Designing a minibinder against a DUF86 domain-containing protein

The target is a DUF86 domain-containing protein from Nitrobacteraceae.

Target sequence: MPGRDRHCRTARSGRCRPHPDGSCAVAVSRRSVLDWLNDIIAWGERLEGHLAGVSYEGFLNDPKTQDAAAKCAEAIGVAANELAKLDPTLEARFPELQLGLAYRARNKLSHGYYMVEQQIVWTTVTISIPQTVAAARRAKYLF

Starting binder: DDRFTDDELEWVEFIAQIALQAYQNGKSAKSFINDIKDERLKKLFLERVKKISPELYEEIKKALN

Folding the sequences together gives this model.
């Protein structure tokens, strides 16, 4: 019985996109709907981990947690935008995905959420993005 | 009328949708208007909220007085 190849090789085009769980997906020239949904889920689980046990007041006083949450939201928004481009009908079929809103959240959180918009940032990362992640989990089982 | 830029309109829509989600999840959204410093944008936010959730609009109006 021949053994499995034990190292990650054979990408023909050279983009490796790391996942939050430490795995390295070999870059492919064509990403599927499932690939982008998996990205949303993986970054969403990382976000949940960063926010575990964190109160609103704790969040306001912890720039490290704020930056980690923004990074996760940014990655999710990128994946949401790529999903919307790949299948423009997807959000109409699964409105709970909120792909447009997730992309807008990425755009707004990248450069201006600091001290003025903390309640909006908190709601985005604790309510809005988790709804998108839950919808991505459901949509994944329909593809 | 060029009173609002596309960025300002998008920002108000984003805040209104996030405020609605907070409200629908049993959280206070009354103070969201305090994150909006520009009085023109406050008015646009209130108009948008009134359209998407009259109940939230009334809660925010009470908090302004």
């Amino acid at each position: 019985m021949p053994g499995r190849d034990r190292h990650c090789r054979t990408a023909r085009s050279g983009r490796c996109r790391p996942h939050p769980d430490g795995s390295c997906a070999v870059a492919v020239s064509r990403r599927s709907v499932l690939d982008w949904l998996n990205d949303i889920i993986a970054w969403g689980e990382r976000l949940e981990g960063h926010l575990a046990g964190v109160s609103y007041e704790g969040f306001l006083n912890d720039p490290k947690t704020q930056d980690a949450a923004a990074k996760c939201a940014e990655a999710i928004g990128v994946a949401a935008n790529e999903l919307a481009k790949l299948d423009p009908t997807l959000e109409a079929r699964f409105p709970e995905l909120q792909l447009g809103l997730a992309y807008r959240a990425r755009n707004k959180l990248s450069h201006g959420y600091y001290m003025v918009e903390q309640q909006i940032v908190w709601t985005t990362v604790t309510i809005s993005i988790p709804q998108t992640v839950a919808a991505a989990r459901r949509a994944k089982y329909l593809f | 009328d060029d009173r609002f830029t596309d960025d300002e309109l998008e920002w108000v829509e984003f805040i209104a949708q996030i405020a609605l989600q907070a409200y629908q999840n049993g959280k206070s959204a009354k103070s969201f208007i305090n994150d909006i410093k520009d009085e023109r944008l406050k008015k646009l936010f209130l108009e948008r909220v009134k359209k998407i959730s009259p109940e939230l609009y009334e809660e925010i109006k009470k908090a302004l007085n």

All structures and binding effects described here are computed, not measured.

Q: What does I15V+Q21E+F32Q do to the starting binder?

A: The calculation disfavors it, so the start remains the parent sequence, on which candidates are built. Binder Glu21 trades a hydrogen bond to target Gln98 for one to Gln131. Binder Phe32 lies against target Gln119, Ile120 and Thr123, whereas its replacement packs only against Ile120 and hydrogen-bonds to Thr123. Reduced nonpolar contact may contribute, as may binder Glu10 losing its salt bridge to target Arg104.

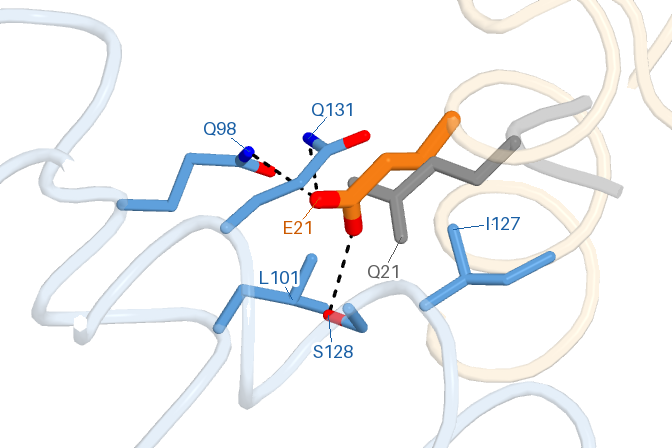
Q21E, with the old side chain gray and the new one orange, beside target Gln98, Ser128 and Gln131 in blue. Only one of the repeated predictions is pictured each time, with dashes for its possible hydrogen bonds; only those that persist from model to model count as bonds in the text.

Q: How does D7Q+F14L+N25V+F32T fare?

A: Predicted affinity falls sharply, and no reliable complex emerges. In the parent sequence, Phe14 on helix 1 nestles among target Leu101, Arg104, Ala105, Lys108 and Thr124. Removing both this ring and binder Phe32 on helix 2 probably costs too much packing.

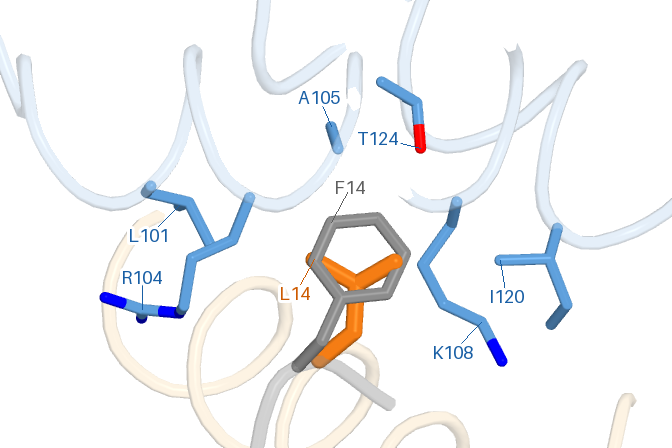
F14L beside target Leu101, Arg104 and Lys108.

Q: What about K27I+F32W+K37Y?

A: It is predicted to be tolerated, with no clear gain, and is not kept. In the binder's loops, Ile27 settles against target Ile127, while Tyr37 makes no lasting target contact. Binder Trp32 retains target Gln119 and Ile120 but loses Thr123, so gains and losses may cancel.

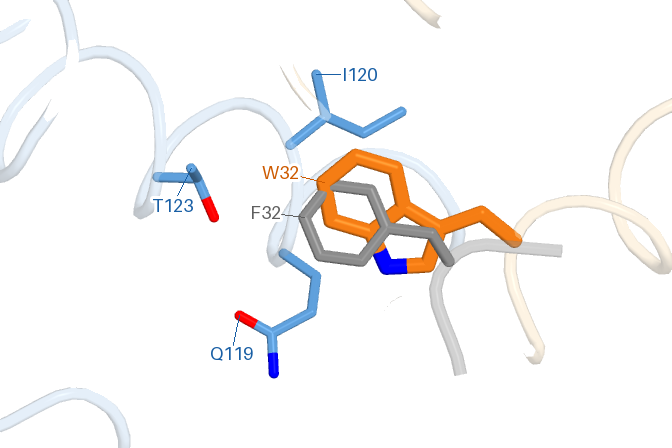
F32W beside target Gln119, Ile120 and Thr123.

Q: What follows from W11Y+F14L+Q21S?

A: Predicted affinity falls. Binder Tyr11 exchanges target Glu117 for Met115. Binder Leu14 no longer reaches target Leu101 or Thr124, and binder Ser21 loses the hydrogen bonds to target Gln98 and Ser128. Both side chains may be too short.

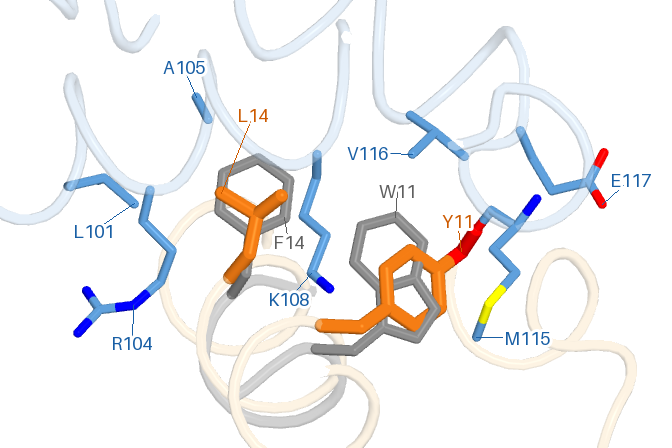
F14L+W11Y beside target Leu101, Lys108 and Met115.

Q: How does F14V+I18M compare?

A: This candidate is strongly disfavored and cannot be placed with confidence. Binder Phe14 and Ile18, a helical turn apart, share target Leu101 and Thr124, so replacing both plausibly disrupts one continuous patch.

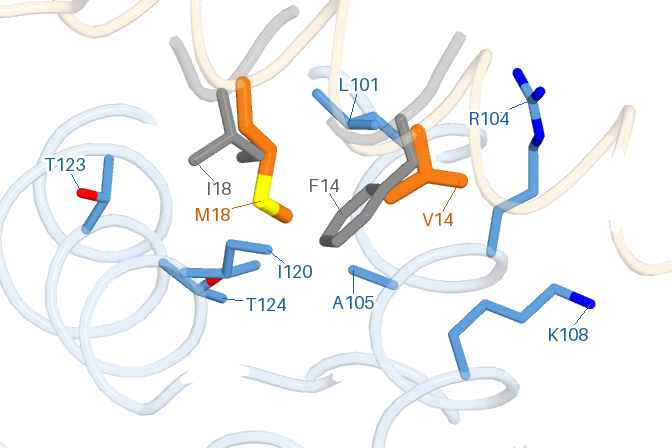
F14V+I18M beside target Leu101, Thr123 and Thr124.

Q: What happens with E10Q+F14I+Q21K?

A: It is predicted to be very damaging, leaving the binding mode uncertain. Neutral glutamine cannot reproduce binder Glu10's salt bridge to target Arg104, and isoleucine lacks binder Phe14's broad ring. Either loss could matter.

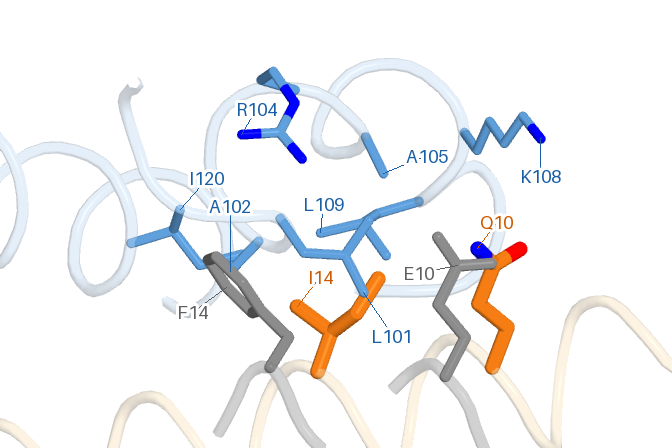
F14I+E10Q beside target Arg104 and Lys108.

Q: What does D7P+I18L+F32Y do?

A: The calculation strongly disfavors it and gives no dependable structure. Reshaping binder Ile18 may spoil its fit against target Leu101, Thr123 and Thr124, but the other replacements could also be responsible.

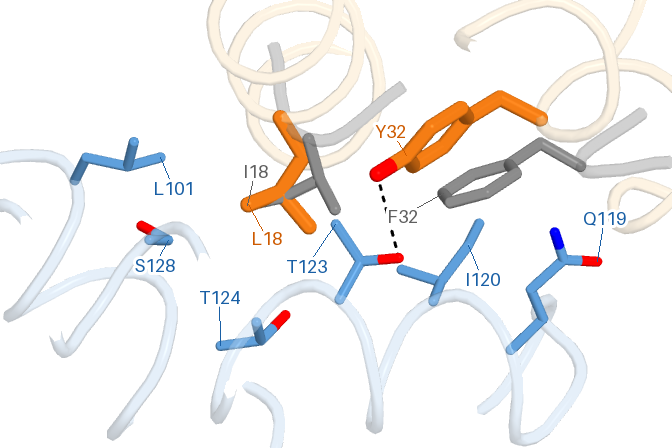
I18L+F32Y beside target Leu101, Ile120 and Thr123.

Q: How does Q21Y+K37I fare?

A: Predicted affinity drops steeply, with no trustworthy placement. Tyrosine may be too bulky where binder Gln21 hydrogen-bonds to target Gln98 and Ser128. Binder Lys37 has no regular target partner, though replacing it could affect its loop.

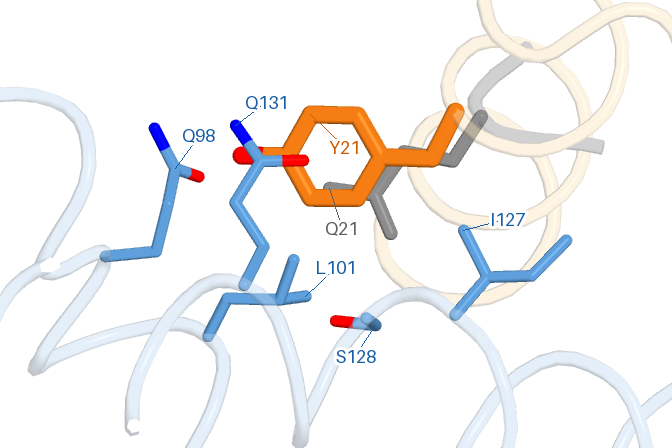
Q21Y beside target Gln98, Ser128 and Gln131.

Q: What about F14L+Q21K+F32Y?

A: It is disfavored by the calculation. Binder Lys21 hydrogen-bonds to target Gln98 and Gln131, and binder Tyr32 to target Thr123. However, binder Leu14 again misses target Leu101 and Thr124, making the lost ring a recurring suspect.

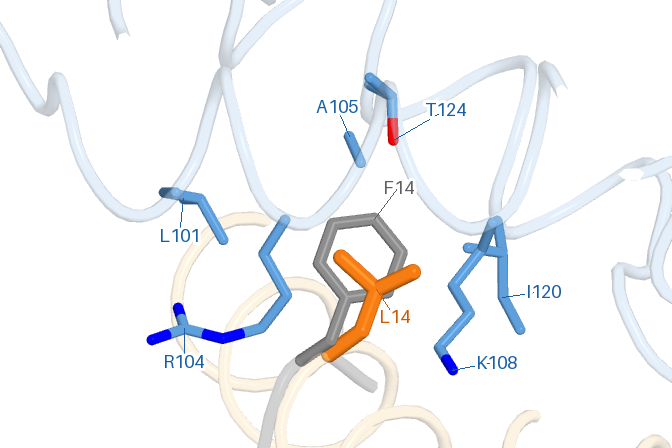
F14L beside target Leu101, Ala105 and Thr124.

Q: What follows from E10F+D35Y+K37I?

A: The combination is predicted to be severely damaging, and its docking is unresolved. It removes binder Glu10's charge pairing with target Arg104 and puts a large ring at binder position 35, beside target Glu117 and Ile120. Either may hurt, and K37I is not ruled out.

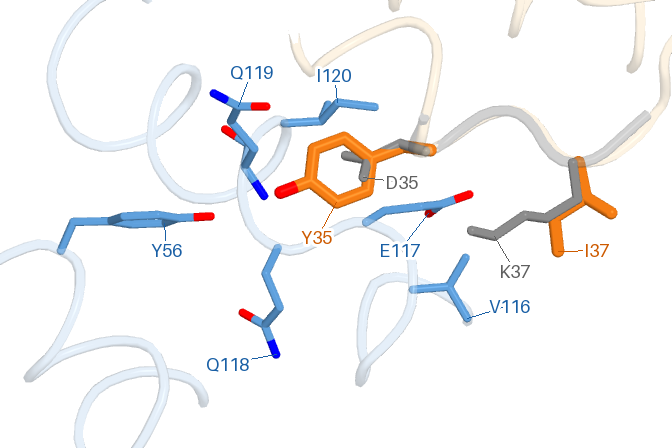
D35Y+K37I, overlaid on the parent's pose, with target Glu117 and Ile120.

Q: How does Q17E+Q21K+K27I compare?

A: Predicted affinity rises, and this becomes the parent sequence. Binder Glu17 makes fuller contact with target Leu101, while binder Ile27 only grazes the target. Binder Lys21 rests against target Leu101 and Ser128 and hydrogen-bonds to Gln98 and Gln131. Lysine's long stem and charged tip may suit this mixed surface, although earlier candidates combining it with loss of binder Phe14 are disfavored.

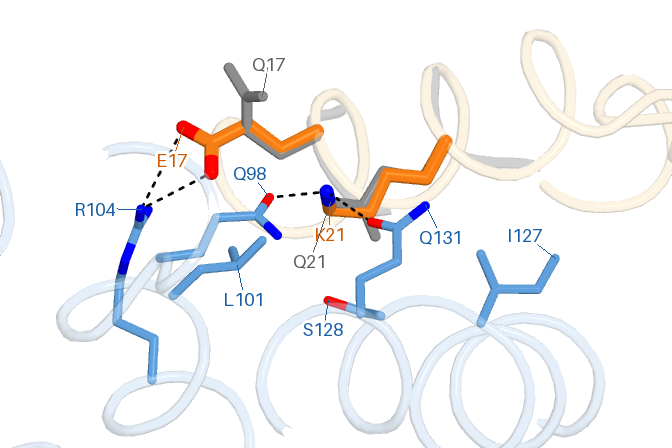
Q21K+Q17E beside target Gln98, Leu101 and Gln131.

Q: What happens with I15V+A22P+F32L?

A: The calculation heavily disfavors it. All three positions keep their partners, and only binder Asn25's contact with target Ile127 disappears, so the contacts explain little. Proline, lacking a backbone amide hydrogen, may destabilize helix 1.

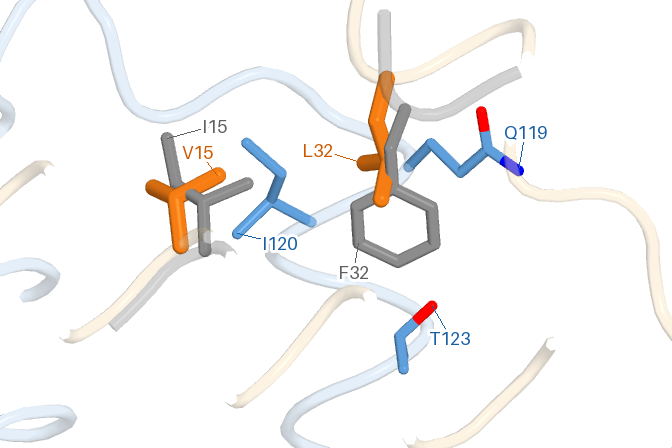
F32L+I15V beside target Gln119, Ile120 and Thr123.

Q: What does W11D+D35L do?

A: It is predicted to be advantageous, and both replacements carry forward. Binder Trp11 leans on target Lys108 and Glu117, whereas aspartate forms a salt bridge with that lysine. Binder Leu35 gives up hydrogen bonds to the target backbone at Gln118, Gln119 and Ile120 but still packs against Glu117 and Ile120. The gain may come from the new charge pair, from removing an acid beside target Glu117, or both.

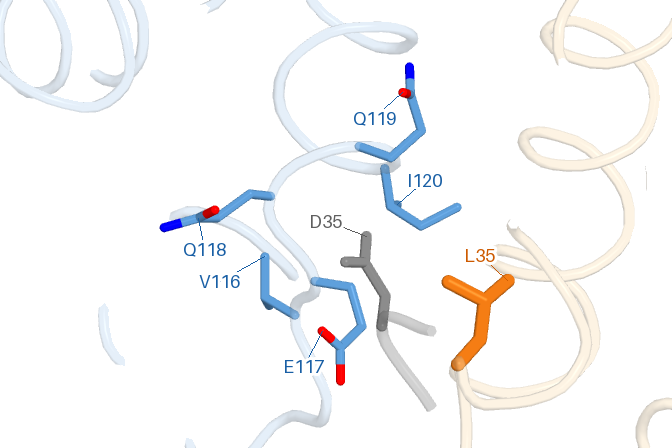
D35L beside target Glu117, Gln119 and Ile120.

Q: How does V12D+E13D+K21A+N25R fare?

A: Predicted affinity falls a long way. The binder shifts, and its Ala21 cannot keep the hydrogen bonds to target Gln98 and Gln131, although its Arg25 still meets target Ile127. Two new aspartates, poor helix formers, may also weaken helix 1.

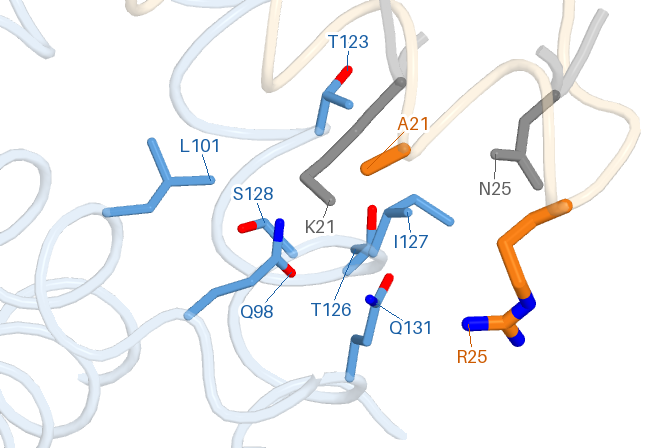
K21A+N25R beside target Gln98, Ile127 and Gln131.

Q: What about D11E+E13W+I27V+L35F?

A: This candidate is strongly disfavored. Binder Glu11 preserves the salt bridge to target Lys108, and binder Trp13 finds no steady partner. Binder Val27 loosens from target Gln119, while binder Phe35 exchanges target Glu117 for Gln119. These modest changes do not explain so large an effect.

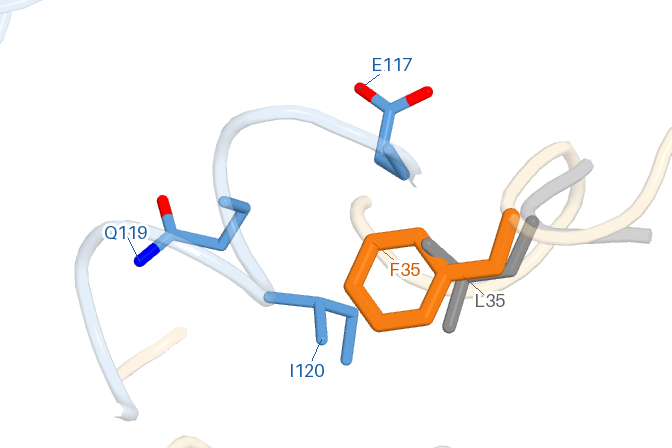
L35F beside target Glu117, Gln119 and Ile120.

Q: What follows from I18E+N25D+L35I?

A: It is predicted to be highly damaging. Binder Glu18 stays against target Ile120 and Thr123 and adds hydrogen bonds to Thr124 and Ser128, but these may not repay the cost of taking a charge out of water. Nearby, binder Glu17 loses target Leu101, and binder Lys21 loses its bond to target Gln131.

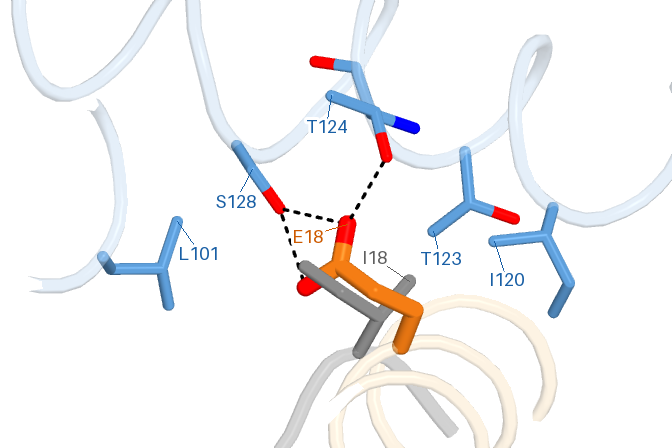
I18E beside target Ile120, Thr124 and Ser128.

Q: How does F14E+L35M+I36L compare?

A: Predicted affinity plunges, and no convincing complex forms. Binder Phe14 covers target Leu101, Arg104, Ala105 and Lys108. Despite the two positive residues, this site probably prefers a ring to an acid, though that replacement is not tested alone.

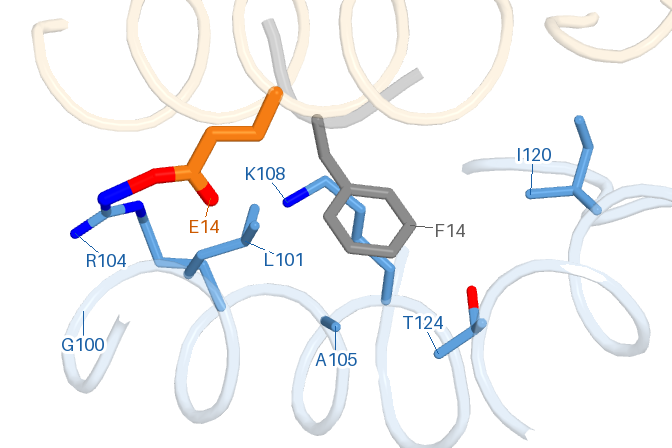
F14E beside target Leu101, Arg104 and Lys108.

Q: What happens with E13Q+I15R+S28D+R48E?

A: The calculation favors it, and it becomes the parent sequence. Binder Ile15 touches target Ile120, whereas arginine makes a salt bridge with target Glu117 and a hydrogen bond to Tyr113. Binder Phe14 now reaches target Ile120, and binder Glu10 pairs with target Arg104 and Lys108. The other three replacements have little or no target contact, so binder Arg15 is a plausible but unproven source of the gain.

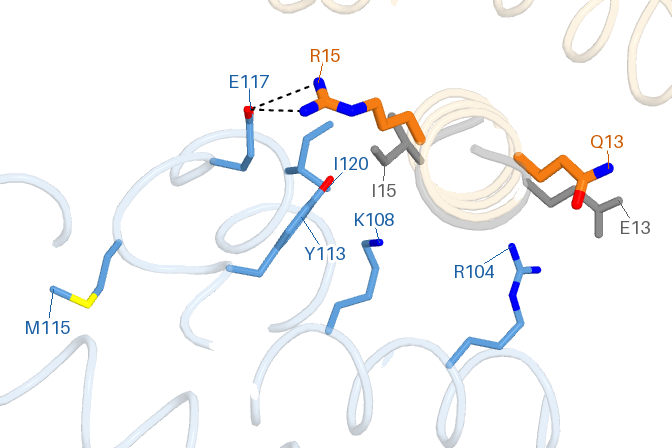
I15R+E13Q beside target Arg104, Tyr113 and Glu117.

The best design overall carries W11D+E13Q+I15R+Q17E+Q21K+K27I+S28D+D35L+R48E, and its predicted affinity is far above that of the start, with a confidently modelled interface.

Final binder: DDRFTDDELEDVQFRAEIALKAYQNGIDAKSFINLIKDERLKKLFLEEVKKISPELYEEIKKALN

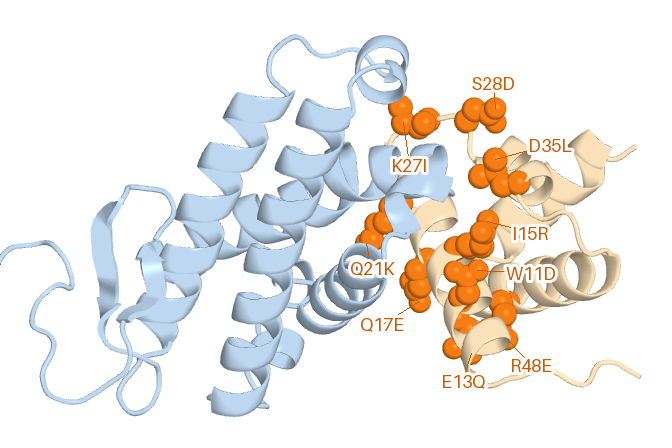
The final complex, with the target pale blue, the binder pale orange and side chains that differ from the start as orange spheres.

The predictions favor a nonpolar center in which binder Phe14, Ile18, Phe32 and Leu35 cover target Leu101, Ala105, Ile120 and Thr123. Every candidate replacing binder Phe14 or Ile18 is disfavored, while tryptophan at position 32 is tolerated in one combination. Around this center they favor complementary polar groups: acids at binder positions 10 and 11 facing target Arg104 and Lys108, binder Arg15 facing target Tyr113 and Glu117, and a long hydrogen-bond donor such as binder Lys21 facing target Gln98.

The calculations argue against shrinking binder Phe14, putting acids at positions 14 or 18, placing very short or aromatic side chains at position 21, and introducing proline into helix 1. Because the replacements always come in groups, each of these preferences remains an inference.